# A nanobody against cell division cycle protein 16: a walk through the mutants

The starting design was a nanobody that sat against a largely helical surface of cell division cycle protein 16 homolog (isoform X2), using its three CDR loops and part of its framework.

Target sequence: MFQVTVDKWEPLLNNLGHVCRKLKKYAEALDYHRQALVLIPQNASTYSAIGYIHSLMGNFENAVDYFHTALGLRRDDTFSVTMLGHCIEMYIGDSEAYIGNLK

Starting nanobody: QVQLQESGGGSVQAGGSLTLSCAASGYSLSGYINGWFRQAPGKENEGVAAILSIGDLETYADSVKGRFTISRDNAKDTVYLRMNSLKPEDTAIYYCASLKIVTLSGEIEYYWGQGTQVTVSS

Folding the sequences together gives this model.
């Protein structure tokens, strides 16, 4: 007998977050990705998705924190590395110095 | 007393259509995300479609995009899955489920039905 465990919702919740983001419903998008994190708190891609939404909203300090968390979970995510650099440049005006410290 | 009841399953030839229904009782669908999941023999459970309680925003698994449509009737507290252009690969037990997560507290309310069999013959 099969059961639908609650963690099987995680991909659908992240997809809802992506759909909301594409529709520019950023508050809703963040909420769905955060719900996905309640179920699977170690998914680096979810933190990267949240960081991206914050960057689109101009919340660059928050975006940096989330991309940094994503990279702590999966170091080889080139999207998160690139976006971290962009968000640092927007937030503190010296992304090269900050990026150098992370490497 | 919270219950979800699926109906509308059955056998159909490839290329055919079926509509599944999921009636909720003991609670209102508003405030919950509603979804359909399926499990084929020997496979993991997969999410098929989900619909928000507000605004009727929808998402689908890639394998069913363009063929399946999830919808909701608020007056009847019922969620539907309209399945068109059915393939033998769609053969599975289909489960409807409702989810509410309060992100601040991490509280989870999760309900799911008993499942309904869909069989698609070639």
């Amino acid at each position: 007998m099969f059961q639908v465990t609650v963690d099987k919702w995680e991909p659908l919740l992240n997809n809802l977050g992506h759909v909301c983001r594409k529709l520019k419903k950023y508050a809703e998008a963040l909420d769905y990705h955060r719900q996905a994190l309640v179920l699977i708190p170690q998914n680096a891609s979810t933190y990267s998705a949240i960081g991206y939404i914050h960057s689109l909203m101009g919340n660059f300090e928050n975006a940096v924190d989330y991309f940094h968390t994503a990279l702590g979970l999966r170091r080889d995510d080139t999207f998160s590395v690139t976006m971290l650099g962009h968000c640092i440049e927007m937030y503190i005006g010296d992304s090269e110095a900050y990026i150098g410290n992370l490497k | 007393q919270v219950q979800l009841q699926e109906s509308g399953g059955g056998s159909v030839q490839a290329g055919g259509s079926l509509t599944l229904s999921c009636a909720a009782s003991g609670y209102s669908l508003s405030g919950y995300i509603n979804g359909w999941f399926r499990q084929a023999p020997g496979k993991e459970n997969e999410g098929v479609a989900a619909i928000l309680s507000i605004g009727d925003l929808e998402t689908y698994a890639d394998s069913v995009k363009g063929r399946f449509t999830i919808s909701r009737d608020n007056a009847k507290d019922t969620v539907y899955l309209r399945m068109n252009s059915l393939k033998p690969e769609d053969t599975a037990i289909y489960y409807c489920a409702s989810l509410k997560i309060v992100t601040l507290s991490g509280e989870i309310e999760y309900y799911w039905g008993q499942g309904t069999q869909v069989t698609v013959s070639s």

Residues are numbered sequentially along each chain, not by an antibody scheme. All structures and binding effects here were computed rather than measured, and may be mistaken.

The nanobody's Ile33, Phe37, Ala97, Leu99 and Tyr110 surrounded the target's Trp9. CDR2 covered the target's Leu12, Leu16 and Tyr32, while CDR3 reached its Gln35, Val38 and Leu39. Framework Glu44 formed a salt bridge with target Lys8.

Every mutation was made in the nanobody, on the best design so far, called the baseline.

## N34W+A97V

N34W+A97V was strongly disfavored by the calculation. Asn34 in CDR1 had grazed the target's Trp9, and Ala97 in CDR3 had rested against it. The mutant could not be placed reliably, so crowding of that ring by the larger side chains is only an inference.

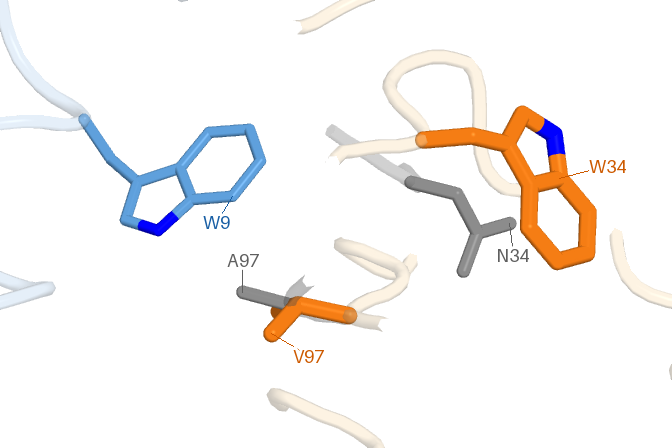
N34W+A97V beside target Trp9, with old side chains gray, new ones orange and target residues blue. Throughout, dashed lines are the polar contacts of just the one model drawn; only those that persist from model to model count as bonds in the text.

## I101W+Y110F

I101W+Y110F came out behind in the prediction. In CDR3, Ile101 had lain against the target's Gln35, Val38 and Leu39, while Tyr110 had hydrogen-bonded to the backbone of target Val4. Tryptophan adds bulk and phenylalanine lacks a hydroxyl, but the modelled complex was too uncertain to blame either.

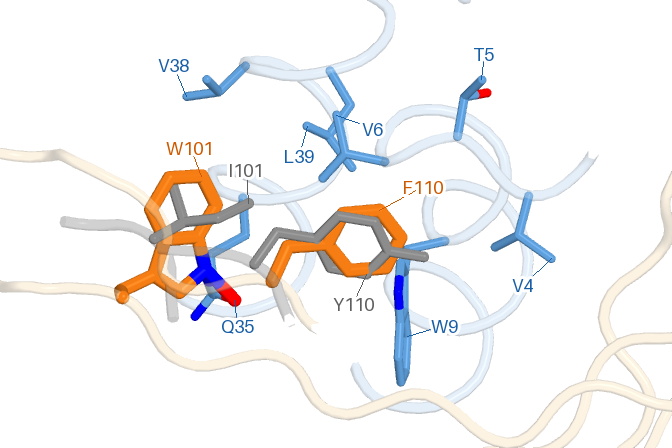
I101W+Y110F with target Val4, Trp9, Gln35, Val38 and Leu39.

## L52F+I101L

Computed binding went down with L52F+I101L. Leu52 in CDR2 had contacted the target's Leu16 and Tyr32. Both replacements stayed hydrophobic, which suggests a problem of shape, though no dependable binding mode emerged.

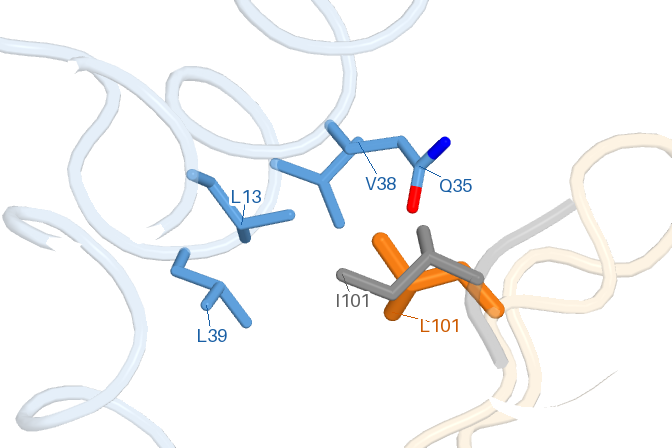
I101L with target Leu13, Gln35, Val38 and Leu39.

## G106D+I108S

G106D+I108S was predicted to bind much worse. In CDR3, Gly106 had skimmed the target's Val38 and Ile108 had leaned on it. A charge and a hydroxyl may be poor company for that nonpolar side chain, but the mutant's position was unresolved.

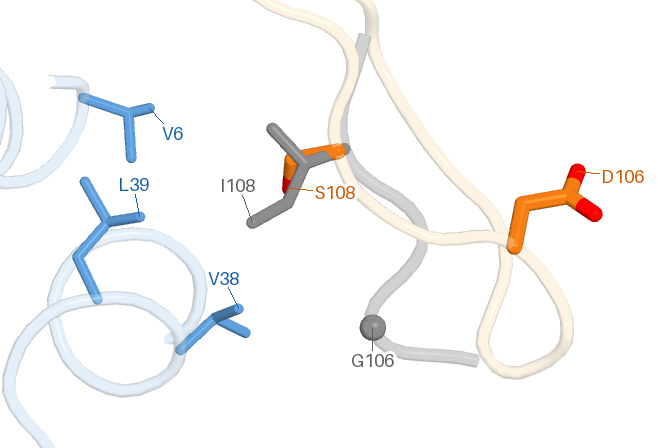
G106D+I108S laid onto the earlier design's pose, near target Val6, Val38 and Leu39.

## G35A+L99Y

The calculation disfavored G35A+L99Y. Gly35 in CDR1 had been at the edge of the target's Trp9, and Leu99 in CDR3 had touched both Trp9 and Leu13. The added volume may not have fitted, although no trustworthy arrangement was found to show this.

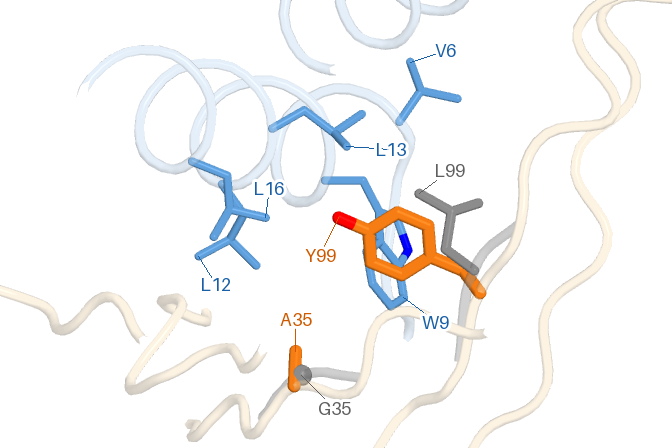
G35A+L99Y with target Trp9, Leu12, Leu13 and Leu16.

## N34D+I101L

N34D+I101L was computed to be unfavorable, and its placement was uncertain. It put a charge near the target's Trp9 and moved the branch point of the side chain facing Gln35, Val38 and Leu39. I101L had now appeared in two losing mutants, but never alone.

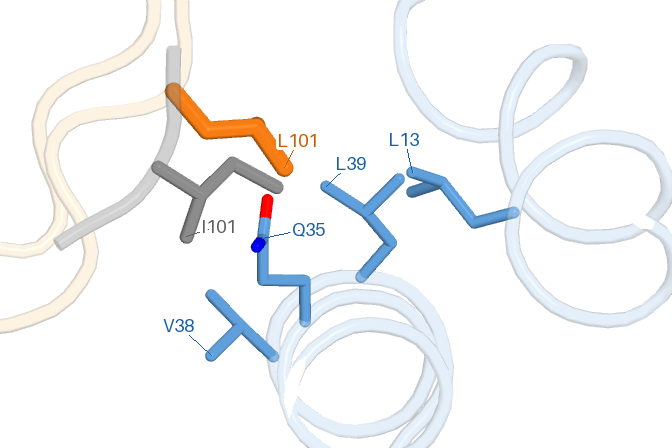
I101L beside target Gln35, Val38 and Leu39.

## I108T+Y110H

I108T+Y110H left predicted binding about the same, and the baseline stayed. Thr108 gave up the target's Val38 and only brushed Val6. His110 kept tyrosine's contacts with target Val4 through Val6 and Trp9, but hydrogen-bonded to Trp9 instead of the Val4 backbone. That bond may have offset lost packing, which included the nanobody's Leu99 against target Leu13.

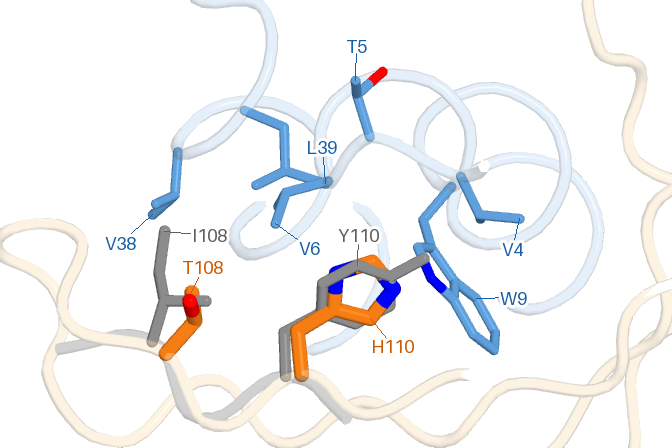
I108T+Y110H with target Val4, Val6, Trp9 and Val38.

## A50M+Y110I

A50M+Y110I fell far behind in the prediction, with no clear docking. Ala50 in CDR2 had sat against the target's Leu12, where methionine may be too long. Isoleucine at 110 also lacks tyrosine's ring and hydrogen-bonding group.

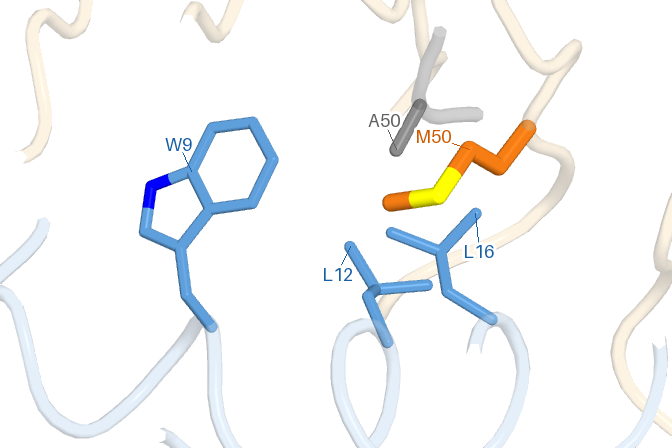
A50M with target Trp9, Leu12 and Leu16.

## L99M+I108F

L99M+I108F was predicted to bind worse. It replaced a branched side chain at the target's Trp9 and Leu13 with a flexible one, and brought a ring toward Val38. Without a credible model of the complex, the cause remained open.

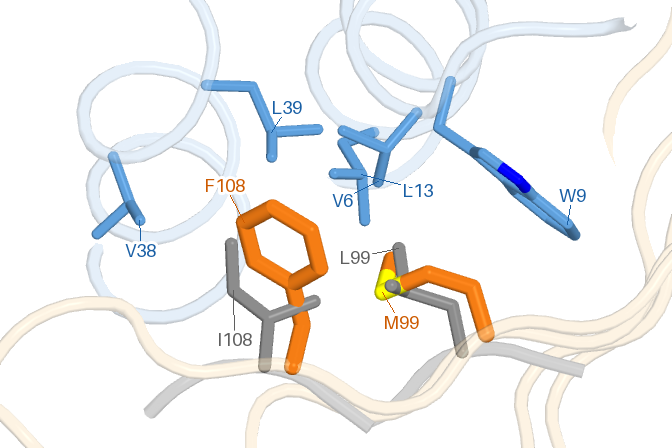
L99M+I108F with target Trp9, Leu13 and Val38.

## L52T+G55E

L52T+G55E was strongly favored by the calculation and became the baseline. In CDR2, the smaller Thr52 still contacted the target's Leu16 and Tyr32. Gly55 had made no lasting contact, whereas Glu55 lay along target Lys25 and formed a salt bridge with it, despite the like charge of target Glu28 nearby.

Elsewhere, the nanobody's Asn45 met target Lys8, and its Thr103 gained a hydrogen bond to target Asp31. The new charge pair is a plausible reason for the gain, but neither mutation was tested alone.

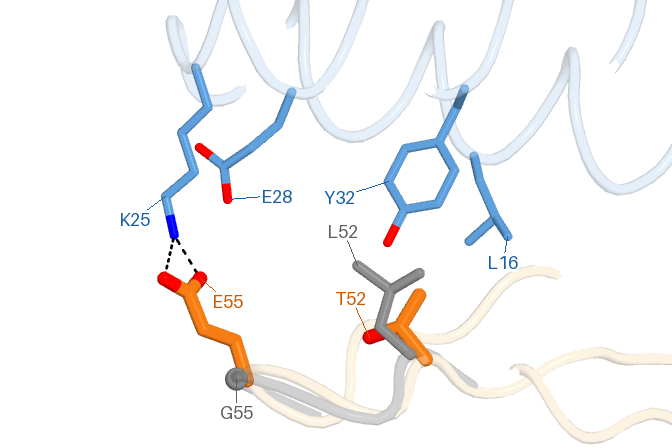
L52T+G55E with target Leu16, Lys25, Glu28 and Tyr32.

## I33R+L99D

Computed binding dropped sharply with I33R+L99D. Ile33 in CDR1 had touched the target's Trp9, Leu16 and Tyr32, and Leu99 also bordered Trp9. Burying charges in such a hydrophobic patch is usually costly, a likely explanation even though the mutant could not be positioned with confidence.

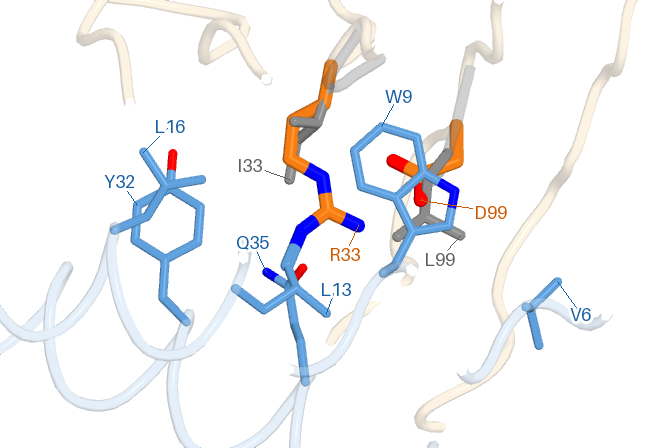
I33R+L99D with target Trp9, Leu13, Leu16 and Tyr32.

## A50V+G106T

A50V+G106T came out far behind in the prediction. Val50 reached the target's Trp9 as well as Leu12, and Thr106 made fuller contact with Val38. However, the nanobody's Thr52 lost target Tyr32, and its Thr103 lost the bond to Asp31. Extra bulk may have nudged the loops out of place.

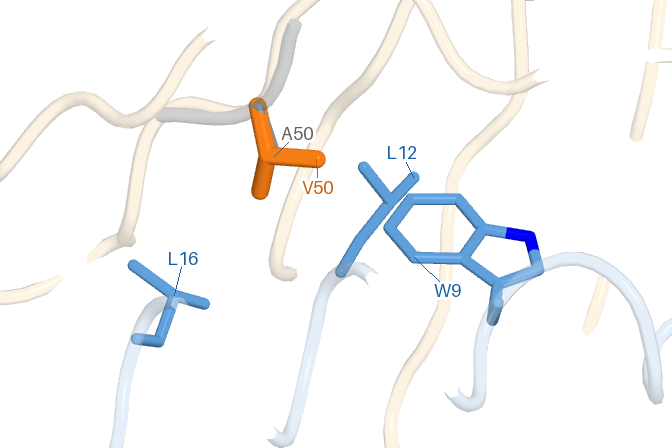
A50V among target Trp9, Leu12 and Leu16.

## A97L+Y110F

A97L+Y110F was computed to be highly unfavorable. Leu97 added the target's Val4 to its Trp9 contact, while framework Tyr95 lost Val4. Phe110 kept tyrosine's packing without the backbone hydrogen bond, and the bond from Thr103 to target Asp31 also disappeared. The added nonpolar contact apparently did not repay these losses.

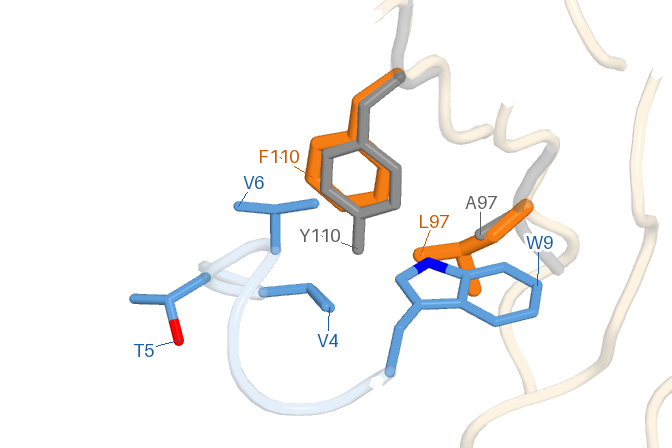
A97L+Y110F with target Val4, Thr5, Val6 and Trp9.

## E55D+I101V

E55D+I101V made little difference to computed binding and was not kept. The shorter Asp55 retained the salt bridge to the target's Lys25 but no longer lay along it. Val101 held target Gln35 and Val38 and released Leu39, which the nanobody's Ile108 picked up. The main interactions thus survived shortening.

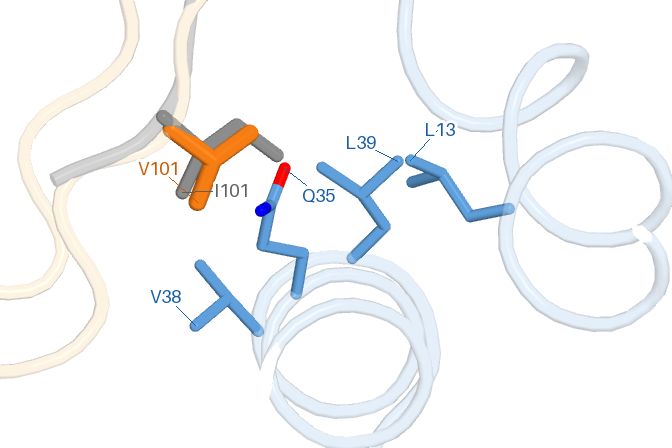
I101V with target Gln35, Val38 and Leu39.

## T52S+S98K

The prediction was essentially unchanged for T52S+S98K, so the baseline stood. Lacking threonine's methyl, Ser52 only skimmed the target's Leu16 and Tyr32. Lys98 in CDR3 stayed as marginal to Trp9 as serine had been. The nanobody's Leu57 gained target Val19, perhaps compensating as Tyr110 let go of Val4 and Thr5.

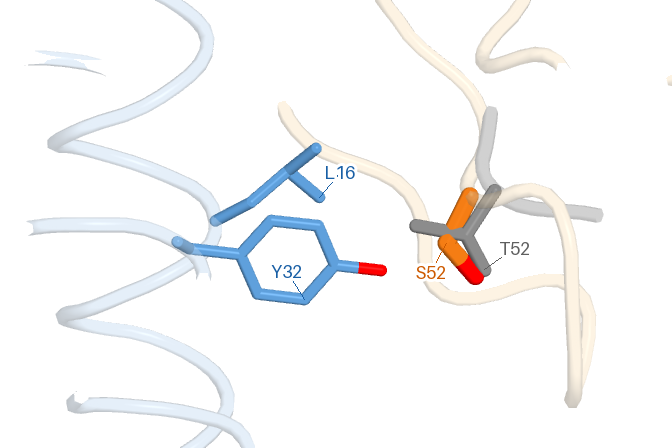
T52S with target Leu16 and Tyr32.

## I33W+Y110M

I33W+Y110M was predicted to bind far worse, and no reliable complex was obtained. Tryptophan may have overfilled the space among the target's Trp9, Leu16 and Tyr32, while methionine removed the ring beside Val6.

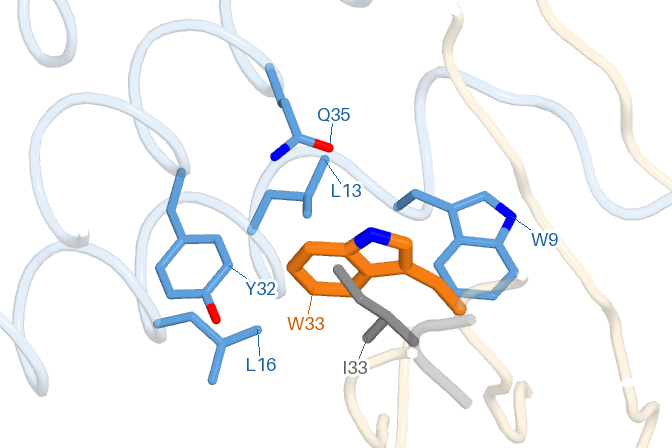
I33W with target Trp9, Leu16 and Tyr32.

## L99I+I101V

L99I+I101V came out ahead in the prediction and became the baseline. Ile99 kept the target's Trp9 and contacted Leu39, where leucine had originally touched Leu13. Val101 withdrew from Leu39 but held Gln35 and Val38, and the nanobody's Ile108 also reached Leu39. Tyr110 lost target Val4 and Thr5, hydrogen bond included.

The two β-branched residues may have fitted better together around Leu39. I101V had been neutral alongside E55D, which hints at a role for L99I without isolating it.

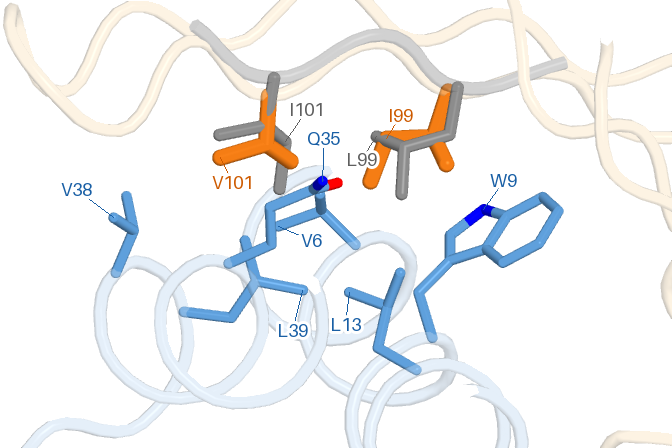
L99I+I101V with target Trp9, Leu13, Gln35, Val38 and Leu39.

## T52F+I99W

The calculation strongly disfavored T52F+I99W. Large rings replaced compact side chains facing the target's Leu16 and Tyr32, and its Trp9 and Leu39. The binding mode was uncertain, but crowding would fit the earlier losses involving Phe52 and Tyr99.

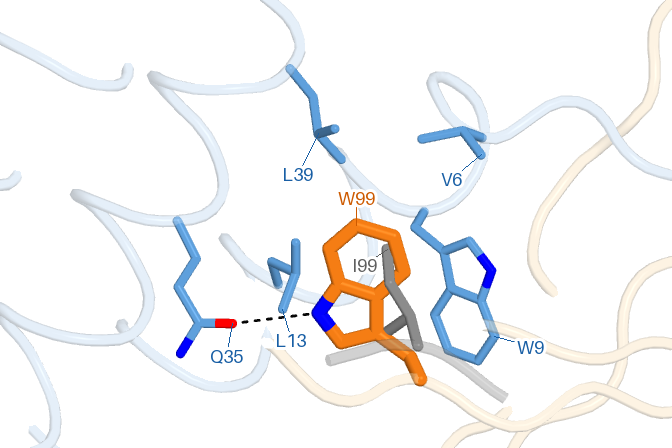
I99W with target Trp9, Leu13, Gln35 and Leu39.

## L57I+Y110D

L57I+Y110D came out level in the prediction and was not adopted. Leu57 in CDR2 had by now only grazed the target's Leu16, Cys20 and Leu23, whereas Ile57 settled against Val19. Asp110 kept the Val6 contact, and framework Trp112 gained target Trp9. Tyr110's already reduced role may explain why so different a residue was tolerated.

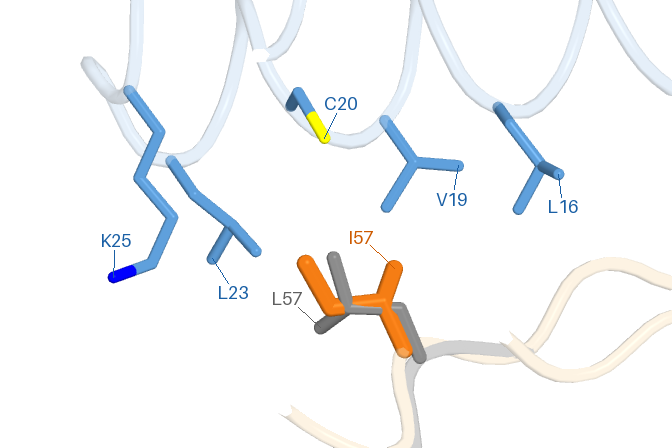
L57I with target Leu16, Val19, Cys20 and Leu23.

## The final design

The best design carried L52T+G55E+L99I+I101V. It was predicted to bind far better than the start, with a confidently modelled interface.

Final nanobody: QVQLQESGGGSVQAGGSLTLSCAASGYSLSGYINGWFRQAPGKENEGVAAITSIEDLETYADSVKGRFTISRDNAKDTVYLRMNSLKPEDTAIYYCASIKVVTLSGEIEYYWGQGTQVTVSS

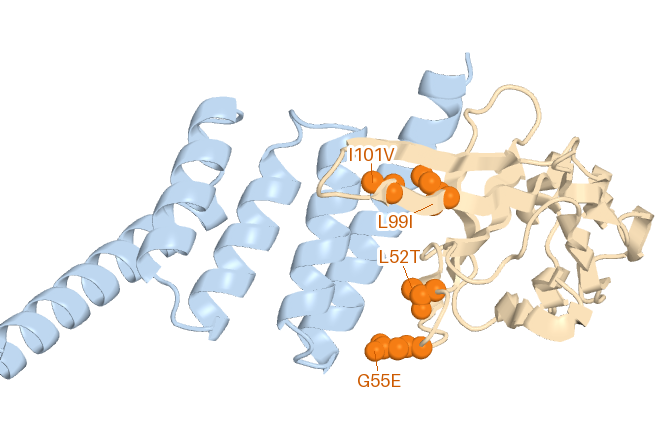
The final complex, with the target pale blue, the nanobody pale orange and the side chains of L52T+G55E+L99I+I101V as orange spheres.

## What this target wants from a binder

The predictions favored a close-fitting hydrophobic core around the target's Trp9, Leu12 and Leu16: nanobody Ile33 and Phe37, with small alanines at 50 and 97. They favored compact, β-branched side chains next to it, with Thr52 at target Leu16 and Tyr32, and Ile99, Val101 and Ile108 across target Trp9, Gln35, Val38 and Leu39.

At the rim, the favored design had polar partners: an acid at 55 for target Lys25, Glu44 for Lys8 and Thr103 for Asp31. Position 110 was less clear-cut, since histidine and aspartate appeared in neutral mutants, while phenylalanine, isoleucine and methionine appeared only in losing ones.

The predictions argued against large rings at 33, 52, 99 and 101, extra bulk at 50 and 97, and charges at 33 and 99. Because every mutant carried paired changes, these preferences are inferences from combinations.